A phenylalanine on an N-terminal helix lies at the centre of this site on the target, a DUF493 domain-containing protein from Desulfovibrionaceae. The binder is a nanobody. All structures and binding changes here are computed predictions, not observations.

Target: MDESINKFKRVLEEHHEWPCEYTFKFIVPSKSLDELKSLLEGIAHSEKDSKTGKYTSVTATVTADCSDFILNFYQKAATIEGLISL

Starting binder: QVQLQESGGGLVQPGGSLRLSCAASGFTSMFISLSWVRQAPGEGREWVSGILNIGGYTDYADSVKGRFTIARDNVKNTLYLLMDSLKSDDTAVYYCAKDNDVTLRPTDGEIDSWGQGTQVTVSS

The predicted pose of the binder on its target:
Amino acid sequence: MDESINKFKRVLEEHHEWPCEYTFKFIVPSKSLDELKSLLEGIAHSEKDSKTGKYTSVTATVTADCSDFILNFYQKAATIEGLISL
Amino acid sequence: QVQLQESGGGLVQPGGSLRLSCAASGFTSMFISLSWVRQAPGEGREWVSGILNIGGYTDYADSVKGRFTIARDNVKNTLYLLMDSLKSDDTAVYYCAKDNDVTLRPTDGEIDSWGQGTQVTVSS
Repeated sequence: MDESINKFKRVLEEHHEWPCEYTFKFIVPSKSLDELKSLLEGIAHSEKDSKTGKYTSVTATVTADCSDFILNFYQKAATIEGLISL
Repeated sequence: QVQLQESGGGLVQPGGSLRLSCAASGFTSMFISLSWVRQAPGEGREWVSGILNIGGYTDYADSVKGRFTIARDNVKNTLYLLMDSLKSDDTAVYYCAKDNDVTLRPTDGEIDSWGQGTQVTVSS
């Protein structure tokens, strides 16, 4: 496991009891929105387009059973071109 | 290379407000911690507040809780410290800082990058 991932995992464990409701926030180029929505299949989320339509802000709330679920989700999202995790 | 540049300091009356900004760039890791650290004249450095770039996690020193708010604009790559109800004890140089430990409350030894600082002076 990557050193920075282990450090972030520690923060997650310090701030949450499990299971918890966790909110993901992403900004994604509109061209990559479908890829993000595939990752969010079955997860309730909201979308807000930028004023120019170039970017979409996405907020998704899940019940996370453990910190590894959250870490794995961030790692998968990071493979999407141009995505910013918030 | 990590670059941190503070602004927004100044002279303010007790009870007043200021907003500090830190332009922050050059990060290569997805998981980082950013902090405000202050140093009053003749004193050591005091950690003030910290935020992670992902997840919205924040923390504050007891001396500033309820008065200061840390925030980040990830699109603009800017860190903010919103200071309300300022007291003379808040007079200090305020530094923007980054650490490698992804820790909300880093020690000085954990901080790997510092800005140049911005002066905040609270006096009547």

Numbering is sequential along each chain, not by an antibody scheme. The phenylalanine, target Phe8, is surrounded by binder Phe31 in CDR1, Leu52, Ile54 and Tyr57 in CDR2, and Val102 in CDR3. Each variant is built on the incumbent, the best binder so far, and its substitutions carry forward only if it replaces that incumbent.

## Variant 1

Q: Binder Ile54 packs against target Phe8, Tyr74, Ser85 and Leu86, binder Asp101 forms a salt bridge with target Lys7, and binder Ser29 has no steady partner. Does Ser29Asp+Ile54Leu+Asp101Asn improve binding, or is it a liability?

A: It's a large predicted liability, and no reliable pose emerges. Losing the salt bridge or reshaping position 54 could be responsible.

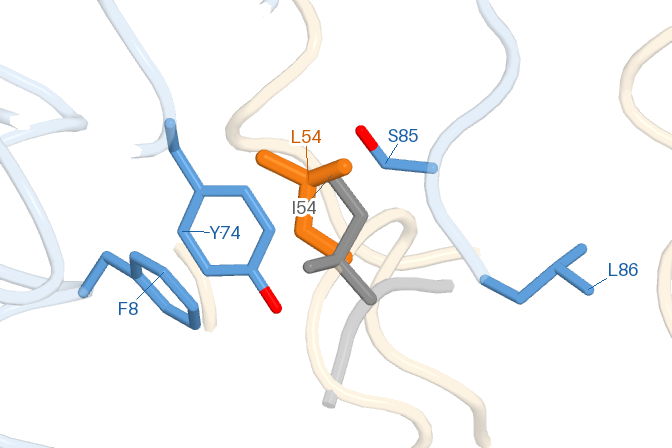
Ile54Leu beside target Phe8, Tyr74, Ser85 and Leu86, with the old side chain gray, the new one orange and target residues blue. The close-ups each come from a single predicted structure, whose polar contacts are dashed; a bond that most other predictions lack is treated as absent in the text.

## Variant 2

Q: Binder Phe31 covers target Ser4, Ile5 and Phe8. Rate Phe31Ser: helps, hurts, or neutral?

A: Hurts, the model predicts, and the pose becomes uncertain. Serine is probably too small and polar to cover this largely hydrophobic patch.

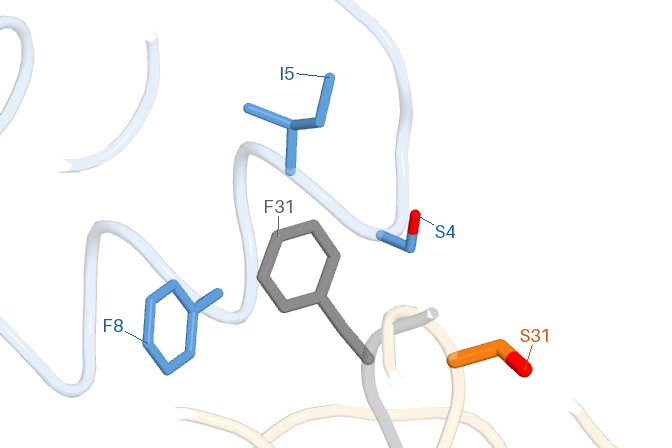
Phe31Ser overlaid on the earlier pose, with target Ser4, Ile5 and Phe8.

## Variant 3

Q: Binder Tyr57 lies along target Phe8, Val11, Leu12, His15 and His16, hydrogen bonding to the last. Binder Val102 meets target Lys7 and Phe8. Suppose Tyr57Ser+Val102Leu were introduced: what would happen to binding?

A: It is predicted to weaken greatly, with no dependable pose. Removing the broad tyrosine ring is a plausible cause, though leucine may contribute.

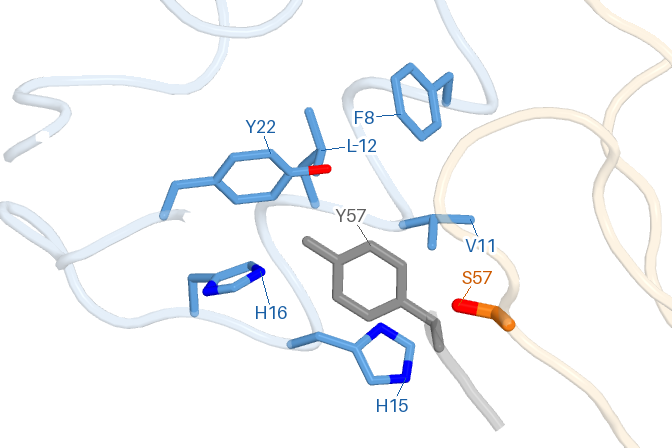
Tyr57Ser with target Phe8, Val11, Leu12, His15 and His16.

## Variant 4

Q: Binder Tyr57 spans the target helix, while binder Asn100 lacks a steady contact. Can you predict the outcome of Tyr57His+Asn100Trp on complex formation?

A: It is predicted to be strongly disfavoured, and the binder's placement is unresolved. Histidine may lack tyrosine's reach, or bulky tryptophan may disturb CDR3.

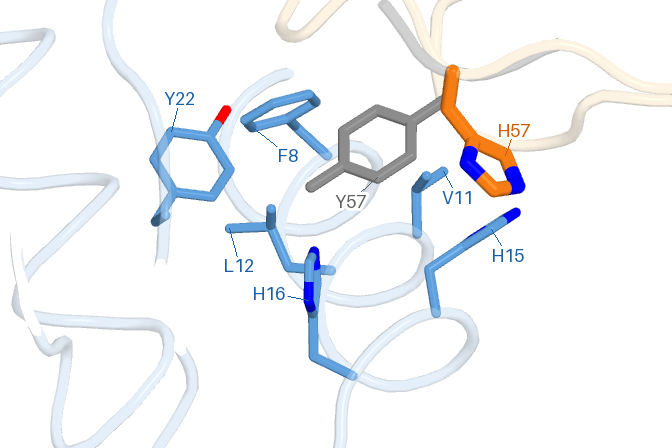
Tyr57His overlaid on the earlier pose, with target Phe8, His15 and His16.

## Variant 5

Q: Binder Phe31 rests on target Ser4, Ile5 and Phe8, while binder Leu104 grazes target His15. Would Phe31Ser+Leu104Phe be preferred over the incumbent?

A: No, the incumbent is predicted to bind better. As with Phe31Ser alone, no clear pose appears, so a ring at the periphery apparently cannot replace the one at 31.

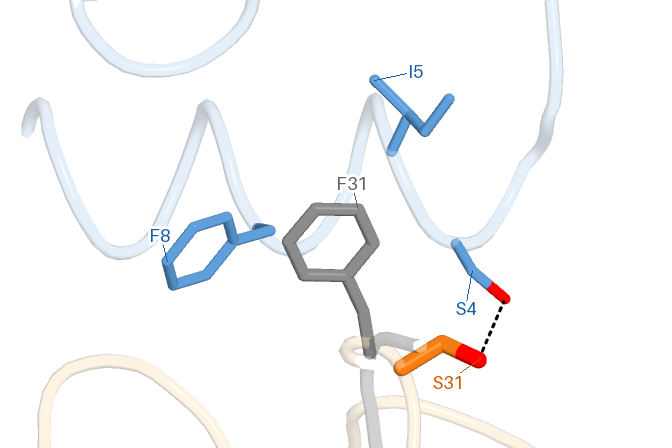
Phe31Ser with target Ser4, Ile5 and Phe8.

## Variant 6

Q: Binder Val102 sits against target Lys7 and Phe8. By your best estimate, does Val102Pro strengthen, weaken or preserve binding?

A: Strengthens, by the computed estimate, and this becomes the incumbent. Proline keeps both contacts and adds target Ser4. Binder Asn100 gains a backbone hydrogen bond to that serine, and binder Phe31 reaches target Leu71. Proline restricts the backbone and may hold CDR3 in a shape that fits the helix.

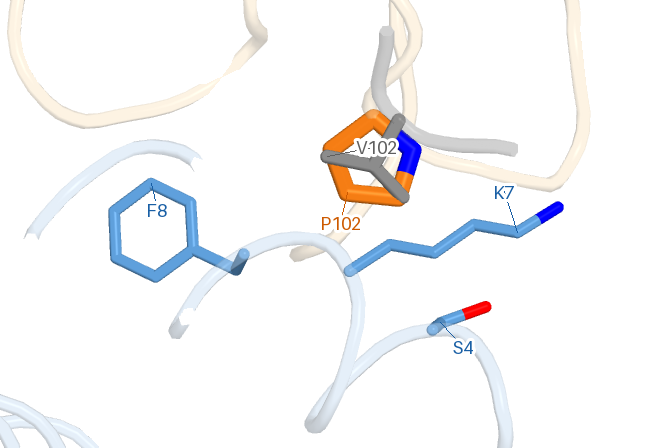
Val102Pro with target Ser4, Lys7 and Phe8.

## Variant 7

Q: Binder Phe31 now touches target Ser4, Ile5, Phe8 and Leu71. Does Phe31Asp improve binding, or is it a liability?

A: It's a severe liability in the model. Aspartate makes no lasting contact, and binder Asn100 loses its bond to target Ser4. Burying a charge against hydrophobic side chains is probably too costly.

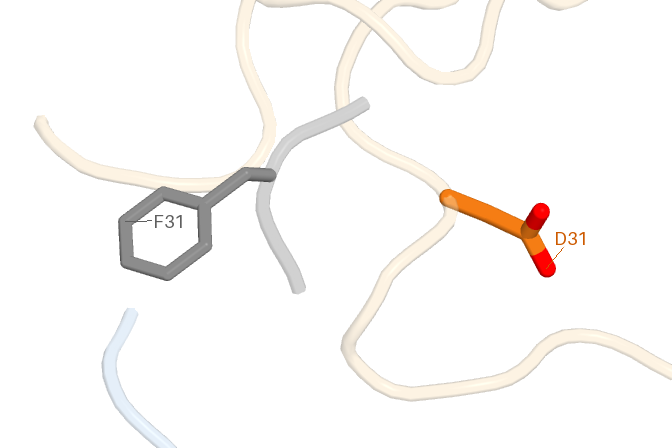
Phe31Asp, with the old binder overlaid on the new pose.

## Variant 8

Q: Binder Phe31 and Ile54 share target Phe8, and the isoleucine also meets target Tyr74, Ser85 and Leu86. Rate Phe31Tyr+Ile54Phe: helps, hurts, or neutral?

A: Hurts badly, by prediction, leaving no trustworthy pose. A ring at 54 may crowd the site, or the new hydroxyl at 31 may lack a partner.

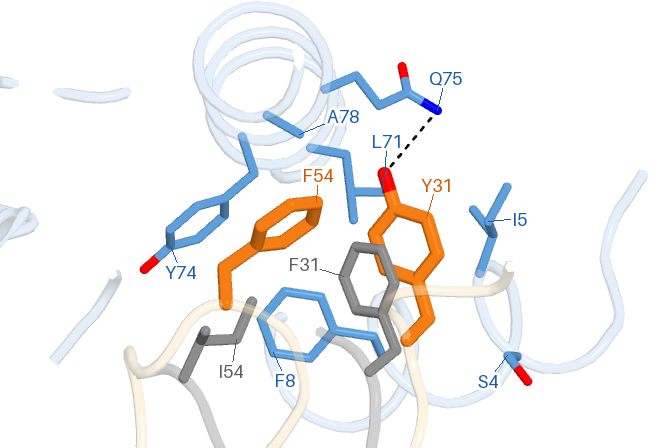
Phe31Tyr+Ile54Phe with target Ile5, Phe8, Leu71 and Tyr74.

## Variant 9

Q: Binder Tyr57 covers target Phe8, Val11, Leu12 and His15 and hydrogen bonds to His16. Suppose Tyr57Asn were introduced: what would happen to binding?

A: It is expected to weaken sharply, and the pose is unresolved. This single substitution isolates the tyrosine's importance. Asparagine can hydrogen bond, but presumably supplies neither the reach nor the packing surface.

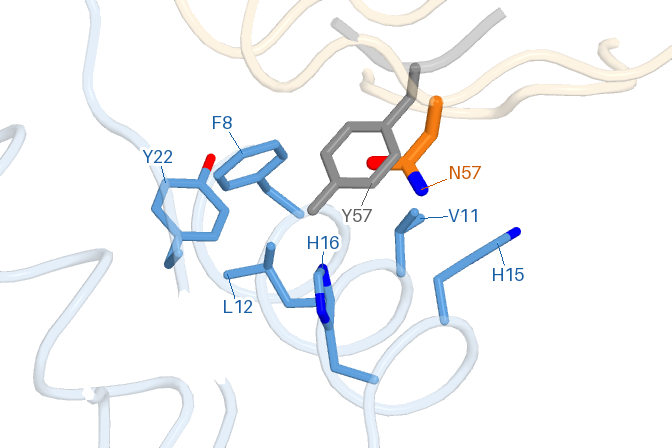
Tyr57Asn with target Phe8, Val11, Leu12, His15 and His16.

## Variant 10

Q: Binder Asn53, in CDR2, only brushes target Ser85 and Leu86. What outcome do you predict for Asn53Gly on complex formation?

A: It is predicted to be heavily disfavoured, with no settled pose. Such faint contacts don't explain this. Glycine may loosen the loop that presents binder Ile54 and Tyr57.

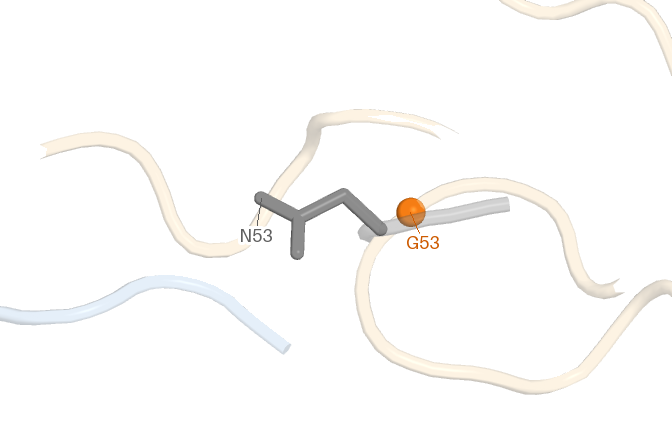
Asn53Gly overlaid on the earlier pose.

## Variant 11

Q: Binder Phe31 contacts target Ser4, Ile5, Phe8 and Leu71. Binder Asp101 hydrogen bonds to target Ser4 and pairs with the charge of Lys7. Would Phe31Trp+Asp101Gln be preferred over the incumbent?

A: Yes, it is predicted to bind far better and becomes the incumbent. Tryptophan covers target Ser4, Ile5 and Phe8. Glutamine lies against target Glu3, Ser4 and Lys7, hydrogen bonding to both the backbone and side chain of that serine. The salt bridge, the target Leu71 contact and binder Asn100's bond disappear. A broader ring and a longer, neutral amide may more than repay those losses, but neither can be credited alone.

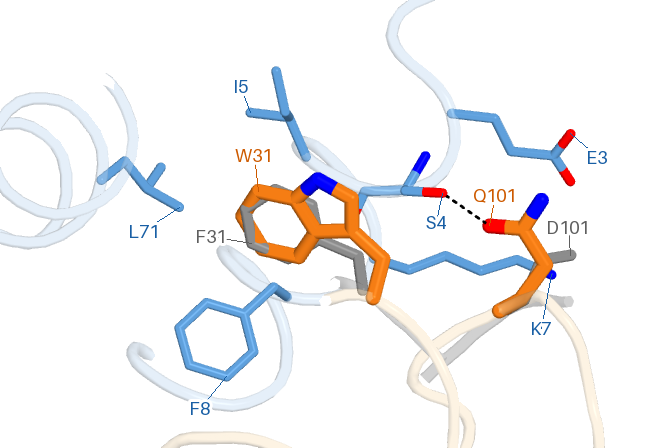
Phe31Trp+Asp101Gln with target Glu3, Ser4, Ile5, Lys7 and Phe8.

## Variant 12

Q: Binder Tyr57 stretches from target Phe8 to His16, and binder Leu104 skims target His15. Would you estimate that Tyr57Leu+Leu104Ser strengthens, weakens or preserves binding?

A: Weakens greatly, by the computed estimate. The new leucine retains only target His15, the serine has no steady partner, and binder Ile54 loses target Leu86. Binder Met30 gains target Ala78 and binder Asn100 regains its bond, without compensating. Hydrophobicity alone seems insufficient at 57.

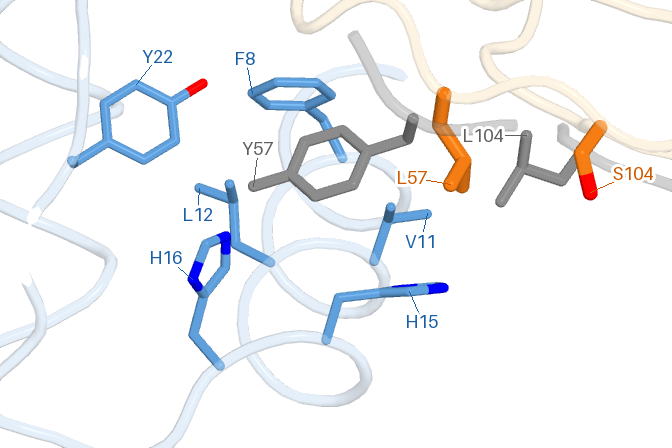
Tyr57Leu+Leu104Ser with target Phe8, Val11, His15 and His16.

## Variant 13

Q: Binder Ile54 nestles among target Phe8, Tyr74, Ser85 and Leu86, while binder Thr103 just reaches target Lys7. Does Ile54Trp+Thr103Tyr improve binding, or is it a liability?

A: It's a major predicted liability, without a credible pose. Together with the leucine and phenylalanine variants, this suggests that position 54 needs isoleucine's shape, although none changes it alone.

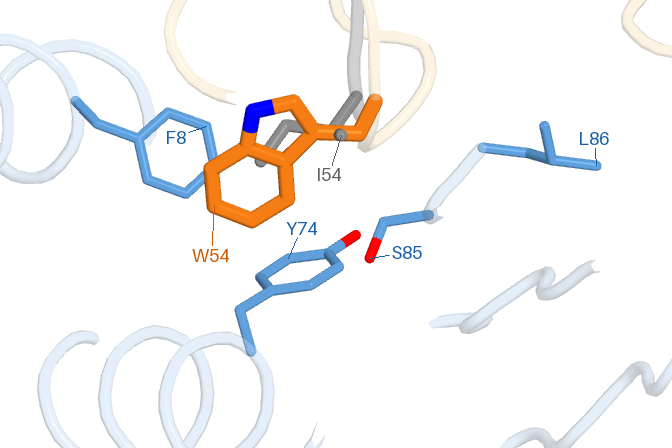
Ile54Trp with target Phe8, Tyr74, Ser85 and Leu86.

## Variant 14

Q: Binder Ser29 and Ile32, in CDR1, have no steady target partners, and Glu110 in CDR3 hardly meets target Lys7. Rate Ser29Asn+Ile32Gly+Glu110Asp: helps, hurts, or neutral?

A: Helps, the model predicts, and this becomes the incumbent. None of the new residues steadily touches the target, so contacts don't explain the gain. A change in loop shape is possible.

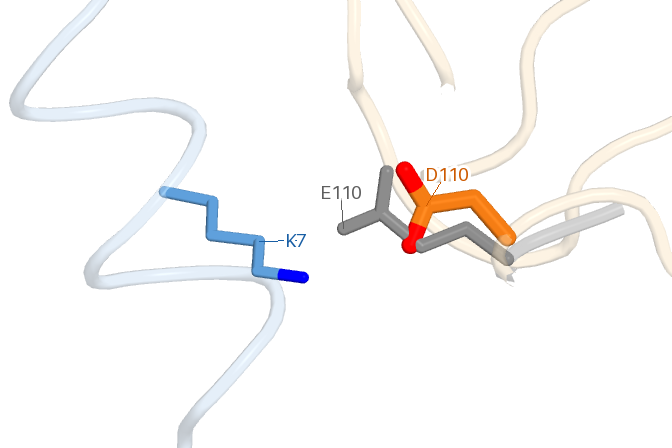
Glu110Asp with target Lys7.

## Variant 15

Q: Binder Gly55, in CDR2, hydrogen bonds backbone to backbone with target Leu86. Suppose Gly55Tyr were introduced: what would happen to binding?

A: It is predicted to weaken severely, although the bond survives and tyrosine adds packing against target Tyr22. Glycine permits backbone angles and close approaches that other residues resist, so the extra contact may come with strain.

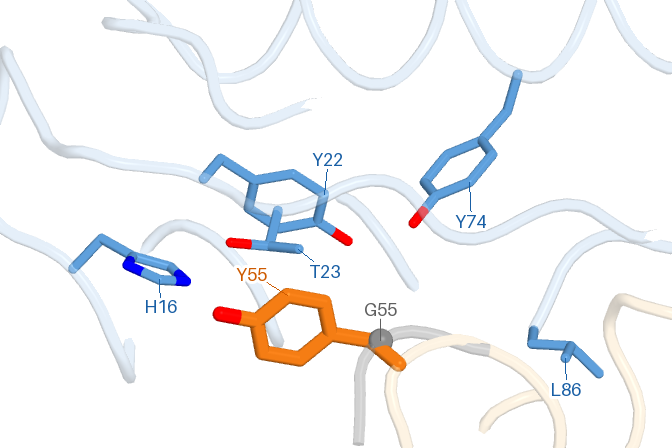
Gly55Tyr with target His16, Tyr22, Tyr74 and Leu86.

## Variant 16

Q: Binder Trp31, Tyr57 and Pro102 all touch target Phe8 and its helical neighbours. Can you predict the outcome of Trp31Arg+Tyr57Met+Pro102Gln on complex formation?

A: It is predicted to be strongly disfavoured, and no convincing pose remains. Trading three rings for flexible chains, one of them charged, probably dismantles the enclosure around that phenylalanine.

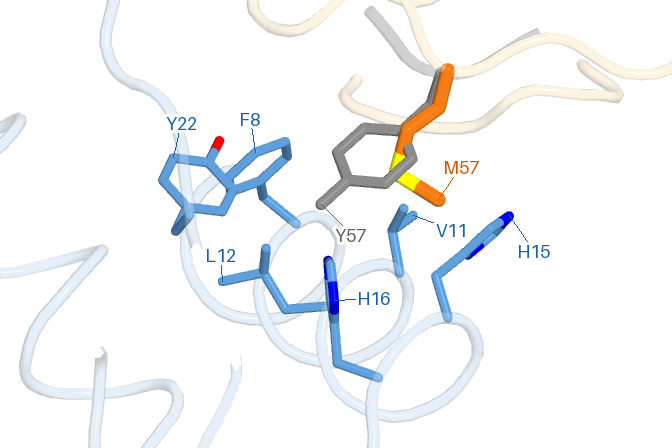
Tyr57Met overlaid on the earlier pose, with target Phe8, His15 and His16.

## Variant 17

Q: Binder Gly55 holds target Leu86 through its backbone alone. Would Gly55Ile be preferred over the incumbent?

A: No, the incumbent is predicted to bind far better, and the variant cannot be placed reliably. Like tyrosine, branched isoleucine probably fits poorly in a turn suited to glycine.

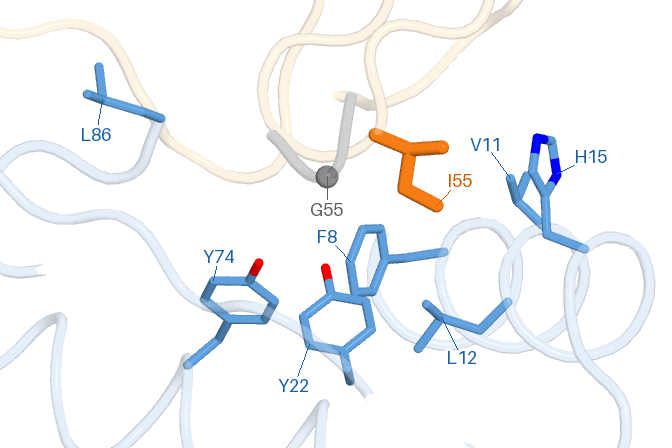
Gly55Ile with target Phe8, Tyr22, Tyr74 and Leu86.

## Variant 18

Q: Binder Pro102 presses on target Ser4, Lys7 and Phe8. By your best estimate, does Pro102Asp strengthen, weaken or preserve binding?

A: Weakens greatly, by the computed estimate. Aspartate only grazes target Glu3 and Lys7, and binder Gln101 loses target Glu3 and its bonds to Ser4. Binder Met30 now meets target Ala78, and binder Trp31 meets target Tyr74 and Gln75. This suggests that the binder shifts when a charge replaces proline's rigid, nonpolar ring.

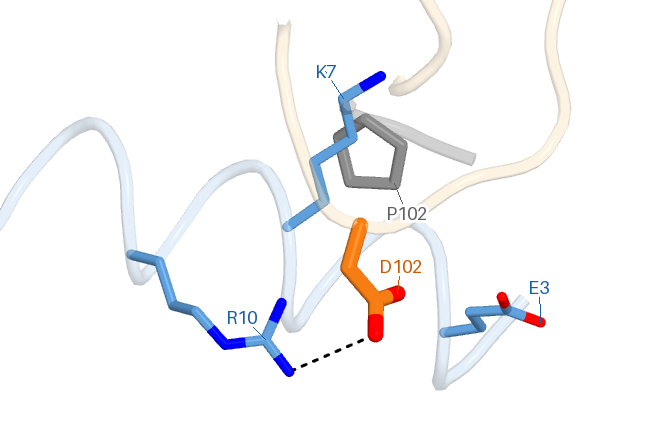
Pro102Asp with target Glu3, Lys7 and Arg10, the old binder overlaid on the new pose.

## What the target wants

The best design is variant 14, predicted to bind far better than the start, with a confidently modelled interface. It carries Ser29Asn+Phe31Trp+Ile32Gly+Asp101Gln+Val102Pro+Glu110Asp.

Final binder: QVQLQESGGGLVQPGGSLRLSCAASGFTNMWGSLSWVRQAPGEGREWVSGILNIGGYTDYADSVKGRFTIARDNVKNTLYLLMDSLKSDDTAVYYCAKDNQPTLRPTDGDIDSWGQGTQVTVSS

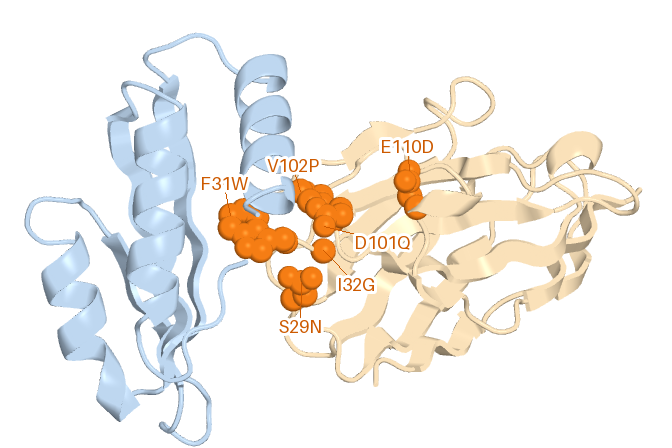
The final complex, with the target pale blue, the binder pale orange and side chains that differ from the start as orange spheres.

The predictions favour enclosing target Phe8 with a large hydrophobic ring at binder position 31, aliphatic Leu52 and Ile54, rigid Pro102, and Tyr57, which also hydrogen bonds to target His16. Tryptophan at 31 does best in company with glutamine at 101, whose amide engages target Ser4. At the edge, binder Gly55 and framework Asn74 hold target Leu86, while binder Met30 rests on target Tyr74.

In the binder, the predictions argue against small polar or charged residues at 31, a negative charge at 102, replacing Tyr57, bulk at 55 and probably at 54, and glycine at 53. They favour leaving CDR2 intact and refining CDR1 and CDR3 around it.